Student: The target is RuvC from a Mycobacterium species, an endonuclease that resolves crossover junctions in DNA. Its site is mostly helical, with some loop at the edge, and the binder is an 83-residue minibinder.

The target sequence is MRVMGVDPGLTRCGLSVIESGQGRKVIALDVDVVRTPADEQLHRRLLIISDTVEHWMDTHRPDVIAIERVFANHNANTAMGTAQAGGVIALAAAKRDIDVHFHTPSEVKAAVTGNGRADKAQVTEMVTRILALQAKPTPADAADALALAICHCWRAPMIARMAAAEAMAAEARRKYQAKLKAARA

The starting binder is MKEGFENIRKEIEALPISDEARAELLELYDHYVDEFNELFDQARKLSDDEAIEKLGFPYTEDEQEWFVSEMARRLRKAAKELS

Here is the predicted structure of the unmutated complex.
Amino acid sequence: MRVMGVDPGLTRCGLSVIESGQGRKVIALDVDVVRTPADEQLHRRLLIISDTVEHWMDTHRPDVIAIERVFANHNANTAMGTAQAGGVIALAAAKRDIDVHFHTPSEVKAAVTGNGRADKAQVTEMVTRILALQAKPTPADAADALALAICHCWRAPMIARMAAAEAMAAEARRKYQAKLKAARA
Amino acid sequence: MKEGFENIRKEIEALPISDEARAELLELYDHYVDEFNELFDQARKLSDDEAIEKLGFPYTEDEQEWFVSEMARRLRKAAKELS
């Protein structure tokens, strides 16, 4: 399975591509940080992000886009830009029929370090070990994007089981509603 | 894990929603619990290497806690959409 990790942001957007192997082995295929000029108009900054993300999707052909979940109540201006970038990324994935999954920062930290309140240095160290990298990924946004993709790779089997449960519940609901409709007719 | 499931069930039962919406959430809850039990009962009987190969994850508290937490998140989202 190939996962593209996206840590969205208007100023810096972390991108990673990871491929899962046998067991829990993961391999980094690419990593970068997209930067947009702070003095550029919003729609032009979003275009830079969109074009880059679409190029990565077309080049790497990921099976899933993993996006960091944004919380609305923090710094309102930063949260707005992060949400706008996340929306553009999700739209690019939808146009390509690529599934999107969201993960919280604490969820990602717990998966890669065993501690949902791990600091940036702990995350970077564990990402470097897990991927057997020769050097620590820099800047920290790159490490965050890699951690996000690793998290998804390791949660994917359980996510698939939850989707199966949701499908079974939806089918049971559809059958029940069809039974009620037939009884009234 | 038992306490996590019981807490989520109590939360659903206390929601200010219609009986029909509550029944739909409890149906989804029951399917999530069934998947959890099947999956982790299998994982418990295997070595870590066997569980990773057959199921994709080892039997650990972290995997179980994540599943319960994600189940709760998905049920809360469904409740919002049904209200």

Tutor: Every structure and binding change we discuss is computed, not measured.

Student: Step 1 makes the binder swaps His31Ser, Tyr32Val and Arg74Val. In helix 2, His31 touches target Ala165, Met168 and Ala169, while Tyr32 lies against Met162 and Ala165 and hydrogen-bonds to Glu166. Arg74, in helix 4, meets target Met162 and pairs with Glu166. What does this do to the interaction?

Tutor: It is predicted to loosen it greatly, so the start remains the incumbent, our best design so far. No reliable bound arrangement emerges. Shorter side chains probably leave the target helix uncovered, though no single swap can be blamed.

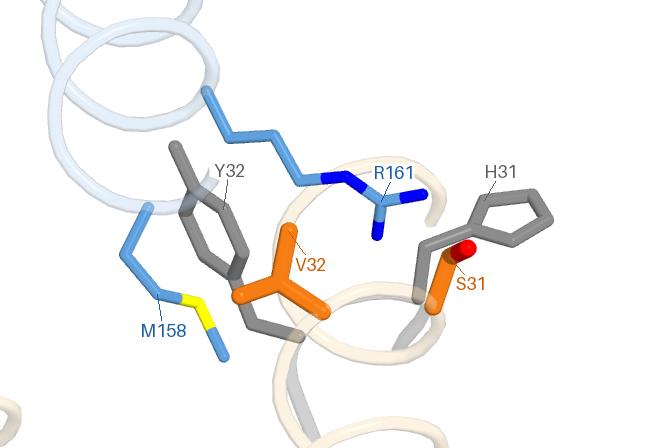
Tyr32Val and His31Ser near target Met158 and Arg161, with the old binder laid onto the new pose, old side chains gray, new ones orange and target residues blue. Only one of the repeated predictions is pictured each time, with dashes for its possible hydrogen bonds; the description keeps to bonds found in a majority of the models.

Student: Step 2 tries Glu27Trp and Trp66Glu. Glu27, in helix 2, touches target Ala169. Trp66, in helix 4, hydrogen-bonds to target Glu107 and rests against Arg155, Met158 and Ile159. Is the effect on affinity positive, negative or null?

Tutor: Strongly negative, by prediction. The binder cannot be placed with confidence. Trp66Glu is a plausible culprit, trading a broad ring for a negative charge near target Glu107.

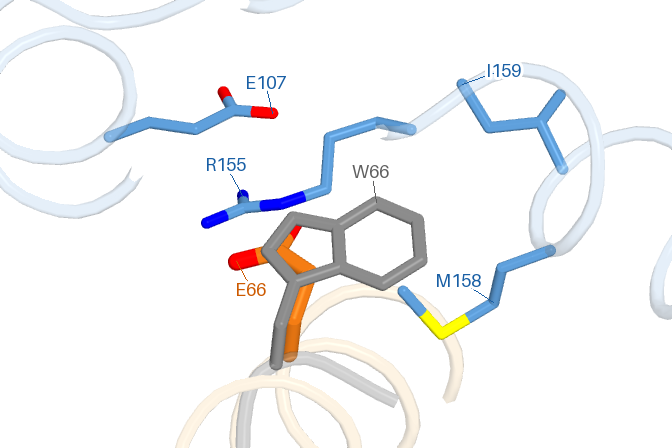
Trp66Glu beside target Glu107, Arg155, Met158 and Ile159.

Student: Step 3 combines Trp66Glu with Glu20Gln in helix 2 and Met71Tyr in helix 4. Glu20 only grazes target Gln177, and Met71 target Met162. Would this variant bind less well than the incumbent?

Tutor: Yes, it is expected to bind far less well, again without a dependable pose. Trp66Glu recurring with different companions strengthens the suspicion against it.

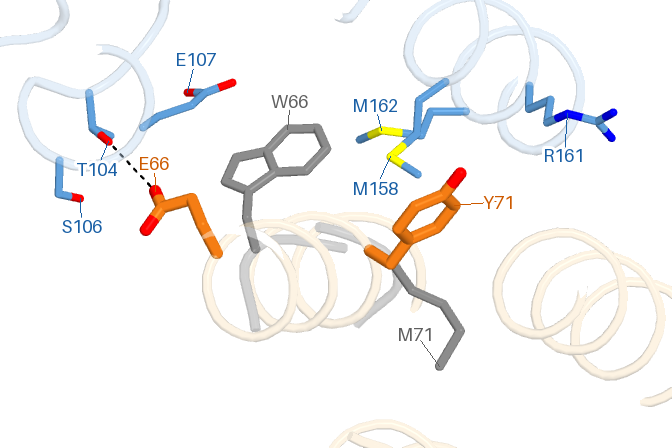
Trp66Glu and Met71Tyr near target Glu107, Met158 and Met162, with the old binder overlaid on the new pose.

Student: Step 4 brings Glu27Tyr, Ile52Trp and Arg73Tyr. Glu27 meets target Ala169; Ile52, in helix 3, touches the target loop at Gly23 and Arg24; and Arg73, in helix 4, sits near the target's like-charged Arg69. Does this weaken binding?

Tutor: No, predicted binding looks unaffected, and the incumbent stays. Tyr27 reaches target Ala172 and Arg173, Trp52 adds target Trp154, and Tyr73 leans on target Arg69. These new contacts bring no evident net benefit.

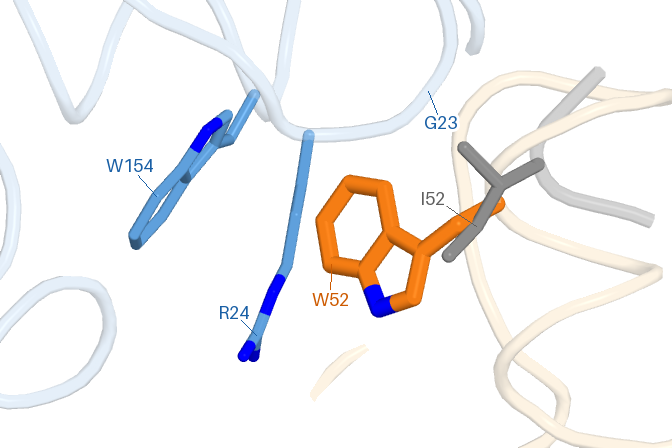
Ile52Trp with target Gly23, Arg24 and Trp154.

Student: Step 5 is Ile52Leu, at that same loop contact, with Gln64Lys, at a helix 4 position lacking a steady partner. How would engagement with the target change?

Tutor: It probably weakens in the prediction, so neither swap is kept. Leu52 makes a backbone hydrogen bond with target Arg24 but leaves Gly23. Helix 2 also trades contacts, gaining target Tyr176 while binder Glu27 leaves Ala169, so the binder may sit a little differently.

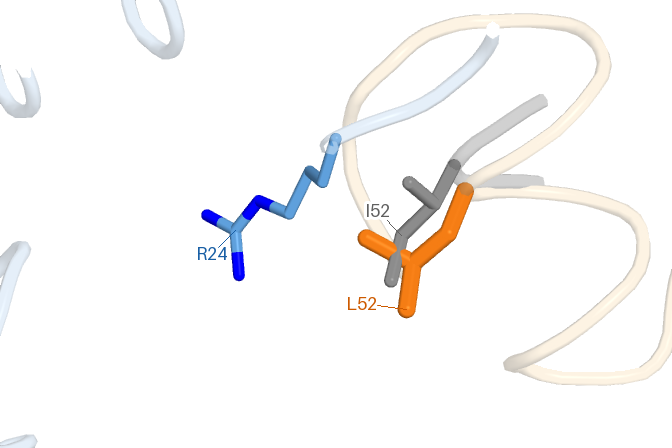
Ile52Leu beside target Arg24, with the old binder superimposed on the new pose.

Student: Step 6 pairs Glu20Asp with Glu27Ile. The old glutamates brush target Gln177 and touch Ala169, respectively. Say what that does to the interaction.

Tutor: It tightens the modelled interaction greatly, and this becomes the incumbent. Ile27 spans target Ala169, Arg173 and Tyr176, while Asp20 only skims Tyr176 and Leu180. Binder Ala23 also reaches Tyr176, and binder Glu24 hydrogen-bonds to target Gln177. An aliphatic side chain likely suits this alanine-rich surface better than a carboxylate, although the swaps share the credit.

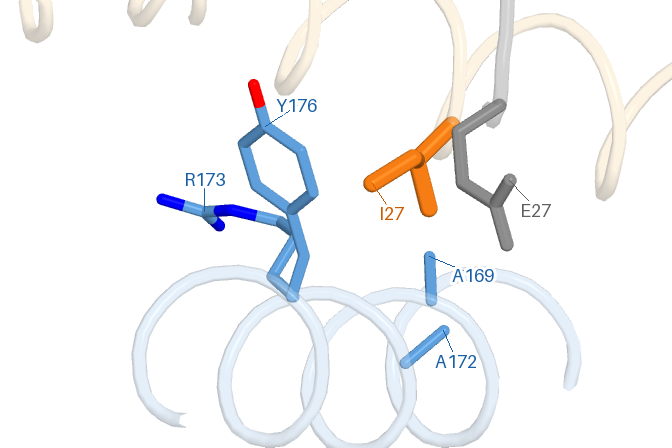
Glu27Ile among target Ala169, Ala172, Arg173 and Tyr176.

Student: Step 7 puts His31Leu and Glu35Leu into helix 2. His31 covers target Ala165, Met168 and Ala169; Glu35 touches Ala165 and forms a salt bridge with target Arg161. Is the effect on affinity positive, negative or null?

Tutor: Null, as computed, so the incumbent holds. Leu31 keeps only Ala169, and Leu35 lies against target Arg161 and Met162. Nonpolar contact may compensate for the lost salt bridge.

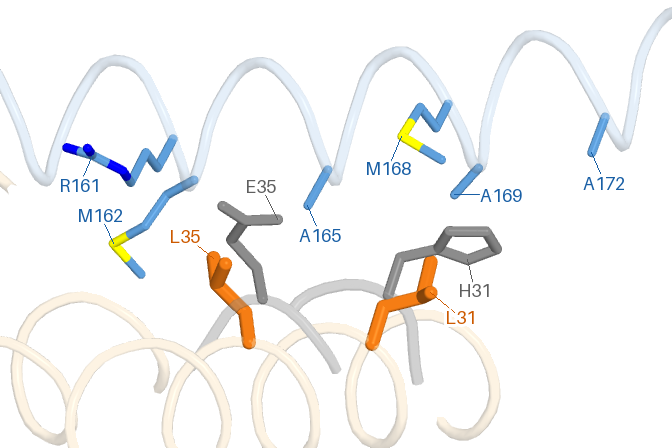
Glu35Leu and His31Leu along target Arg161, Met162, Ala165, Met168 and Ala169.

Student: Step 8 tries His31Ala at that same patch, plus Asp62Ser in helix 4, where Asp62 pairs with target Arg155. Would this bind less well?

Tutor: No, about as well by prediction, and neither swap carries forward. Ala31 retains target Ala165, while Ser62 just brushes target Ala110 and Arg155. Neither the histidine ring nor that charge pair seems essential.

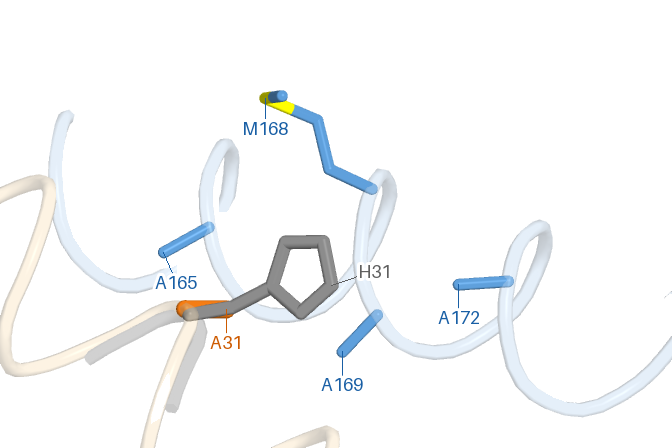
His31Ala opposite target Ala165, Met168, Ala169 and Ala172.

Student: Step 9 makes Tyr32Asn, Phe40Leu and Glu70Met. Tyr32 contacts target Met162, Ala165 and Glu166. Phe40, in helix 2, grazes target Met158, and Glu70, in helix 4, touches Met162. Does this weaken binding?

Tutor: Yes, predicted binding falls sharply. Asn32 hardly reaches Met162 and Ala165 and lacks the hydrogen bond to Glu166. Leu40 has no steady partner, while Met70 keeps Met162. Losing the tyrosine is the likeliest cause, consistent with step 1, though it isn't isolated.

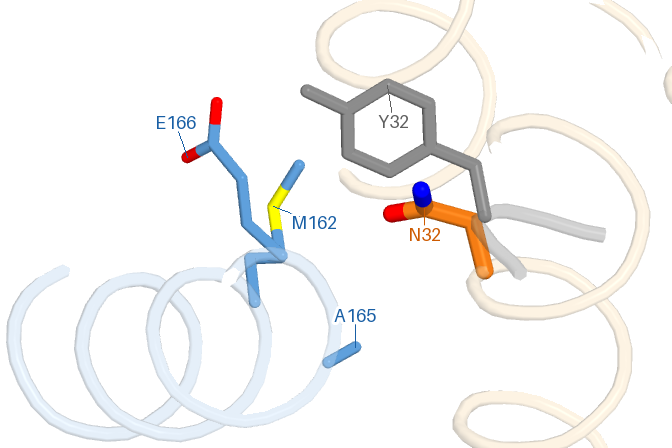
Tyr32Asn facing target Met162, Ala165 and Glu166.

Student: Step 10 is Leu39Lys with Phe67Leu. Leu39, in helix 2, rests against target Arg161, and Phe67, in helix 4, against target Met162. How would engagement change?

Tutor: It is expected to weaken severely. With no trustworthy pose, I can only infer that lysine repels Arg161, or that leucine covers the methionine less well than a flat ring does.

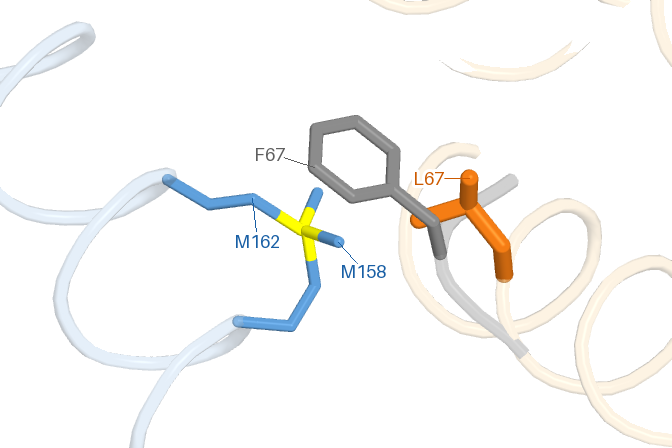
Phe67Leu next to target Met158 and Met162.

Student: Step 11 combines Phe57Val, Asp62Asn and Glu63Asn. Phe57, in a binder loop, touches target Met158. In helix 4, Asp62 and Glu63 both pair with target Arg155, and Glu63 also meets Met158. What does this do to the interaction?

Tutor: It tightens the predicted interaction, giving a new incumbent. Val57 touches target Pro157 as well as Met158. Both asparagines hydrogen-bond to Arg155, and Asn62 also bonds to the backbone of target Ala110. An amide can donate hydrogen bonds where a carboxylate cannot, which may help, but so may the valine's fit.

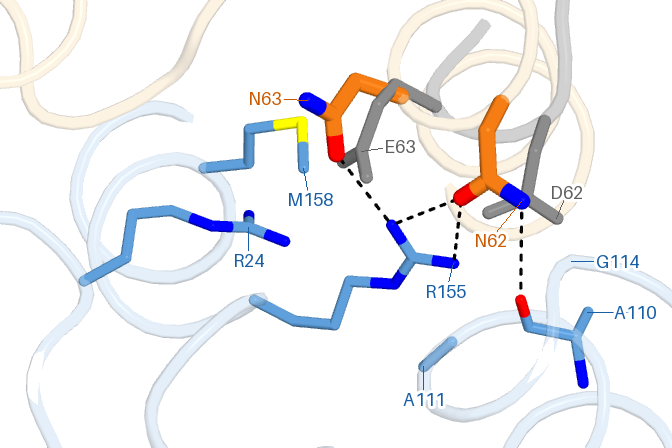
Glu63Asn and Asp62Asn around target Arg24, Ala110, Arg155 and Met158.

Student: Step 12 tries Trp66Arg and Phe67Leu. Trp66 now bonds to target Glu107 and lies across Arg155, Met158, Ile159 and Met162, while Phe67 touches both methionines. Is the effect on affinity positive, negative or null?

Tutor: Negative, and heavily so in the prediction, with no convincing bound position. Arginine could in principle pair with Glu107, but this largely nonpolar patch appears to need aromatic bulk.

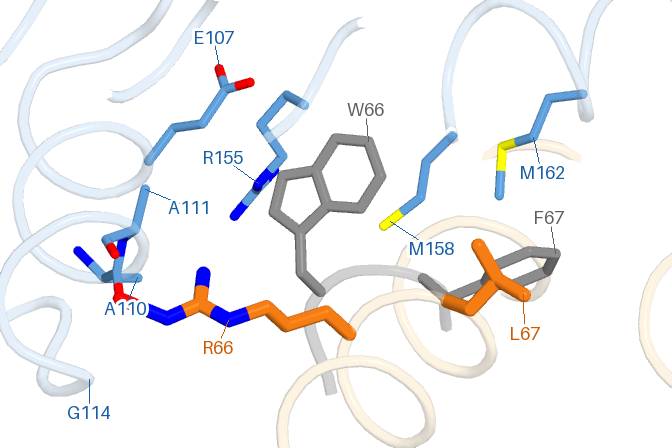
Trp66Arg and Phe67Leu by target Glu107, Arg155, Met158 and Met162.

Student: Step 13 is Glu24Thr with Lys77Glu. Binder Glu24, in helix 2, pairs with target Arg173 and hydrogen-bonds to Gln177. Lys77, in helix 4, has no stable target contact. Would this bind less well than the incumbent?

Tutor: No, it is modelled to bind about as well, so the incumbent stands. Thr24 hydrogen-bonds to Arg173, and Glu77 skims target Arg69. Binder Asp20 takes over the links to Arg173 and Gln177, which may cushion the change.

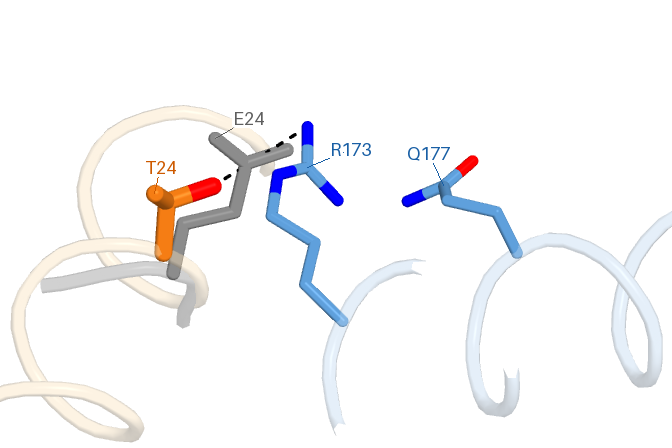
Glu24Thr with target Arg173 and Gln177.

Student: Step 14 makes Ile27Leu and Asn63Glu. Ile27 currently touches target Ala169, while Asn63 bonds to target Arg155 and meets Met158. Does this weaken binding?

Tutor: No, it slightly strengthens predicted binding, and both swaps enter the incumbent. Leu27 covers target Ala169 and Ala172. Glu63 keeps Met158 and forms salt bridges with target Arg24 and Arg155. Either the wider coverage or the charge pairing could explain the small gain.

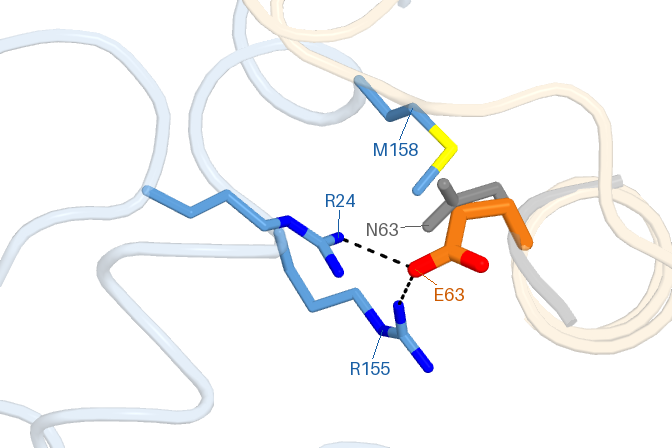
Asn63Glu near target Arg24, Arg155 and Met158.

Student: Step 15 pairs Asn62Asp with Phe67Tyr. Asn62 hydrogen-bonds to target Ala110 and Arg155, and Phe67 sits against target Met158 and Met162. How would engagement change?

Tutor: Computed engagement weakens, so the swaps are dropped. Asp62 has no steady partner, while Tyr67 still touches both methionines. The lost hydrogen bonds may be responsible, or the cost of placing a hydroxyl in nonpolar surroundings.

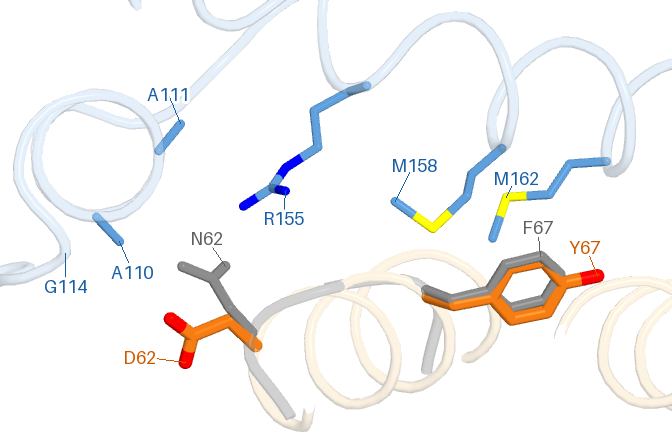
Phe67Tyr and Asn62Asp with target Ala110, Arg155, Met158 and Met162.

Student: Step 16 tries Phe5Ile and Glu63Asn. Phe5, in helix 1, makes no lasting target contact; Glu63 pairs with target Arg24 and Arg155 and touches Met158. What does this do to the interaction?

Tutor: Nothing notable; the predicted interaction holds, as does the incumbent. Ile5 likewise lacks a partner, and Asn63 hydrogen-bonds to Arg155 while keeping Met158. The charge at binder position 63 seems optional, hinting that Leu27 matters in step 14, though no variant isolates it.

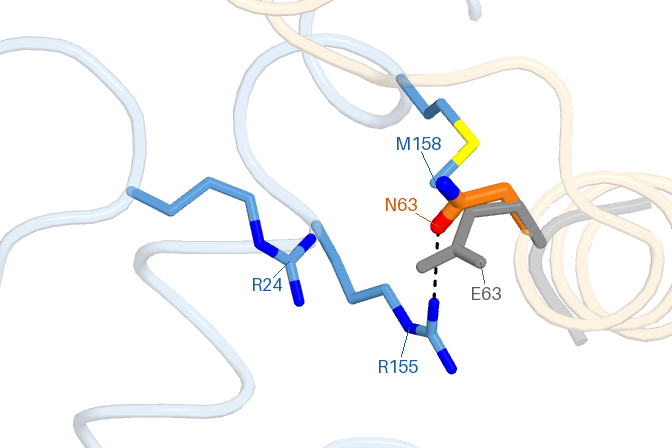
Glu63Asn beside target Arg24, Arg155 and Met158.

Student: Which design is best overall?

Tutor: The one from step 14, predicted to bind far better than the start. It carries Glu20Asp, Glu27Leu, Phe57Val and Asp62Asn.

Its sequence is MKEGFENIRKEIEALPISDDARAELLLLYDHYVDEFNELFDQARKLSDDEAIEKLGVPYTENEQEWFVSEMARRLRKAAKELS

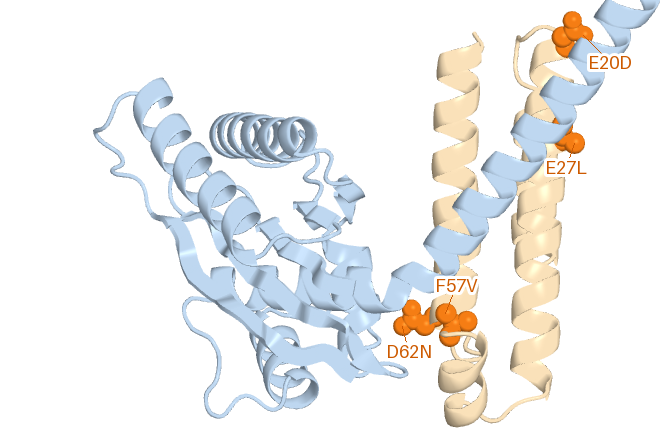
The whole final complex, with the target pale blue, the binder pale orange and side chains that differ from the start as orange spheres.

Student: So what does this target want from a binder?

Tutor: The predictions favor an aromatic core of binder Tyr32, Trp66 and Phe67 over target Met158 and Met162, with hydrogen bonds to target Glu166 and Glu107. Around it, they favor leucine or isoleucine at binder position 27, facing target Ala169, and Asn62 reaching target Ala110 and Arg155. Binder Asp20 and Val57 accompany the gains. Binder position 63 accepts glutamate or asparagine, and positions 24, 31 and 35 tolerate some change.

They disfavor shrinking the core aromatics, putting a charge in place of Trp66, and combining Tyr67 with Asp62, while extra aromatic bulk at the rim brings no expected gain. Since the swaps always come in groups, each position's role remains an inference.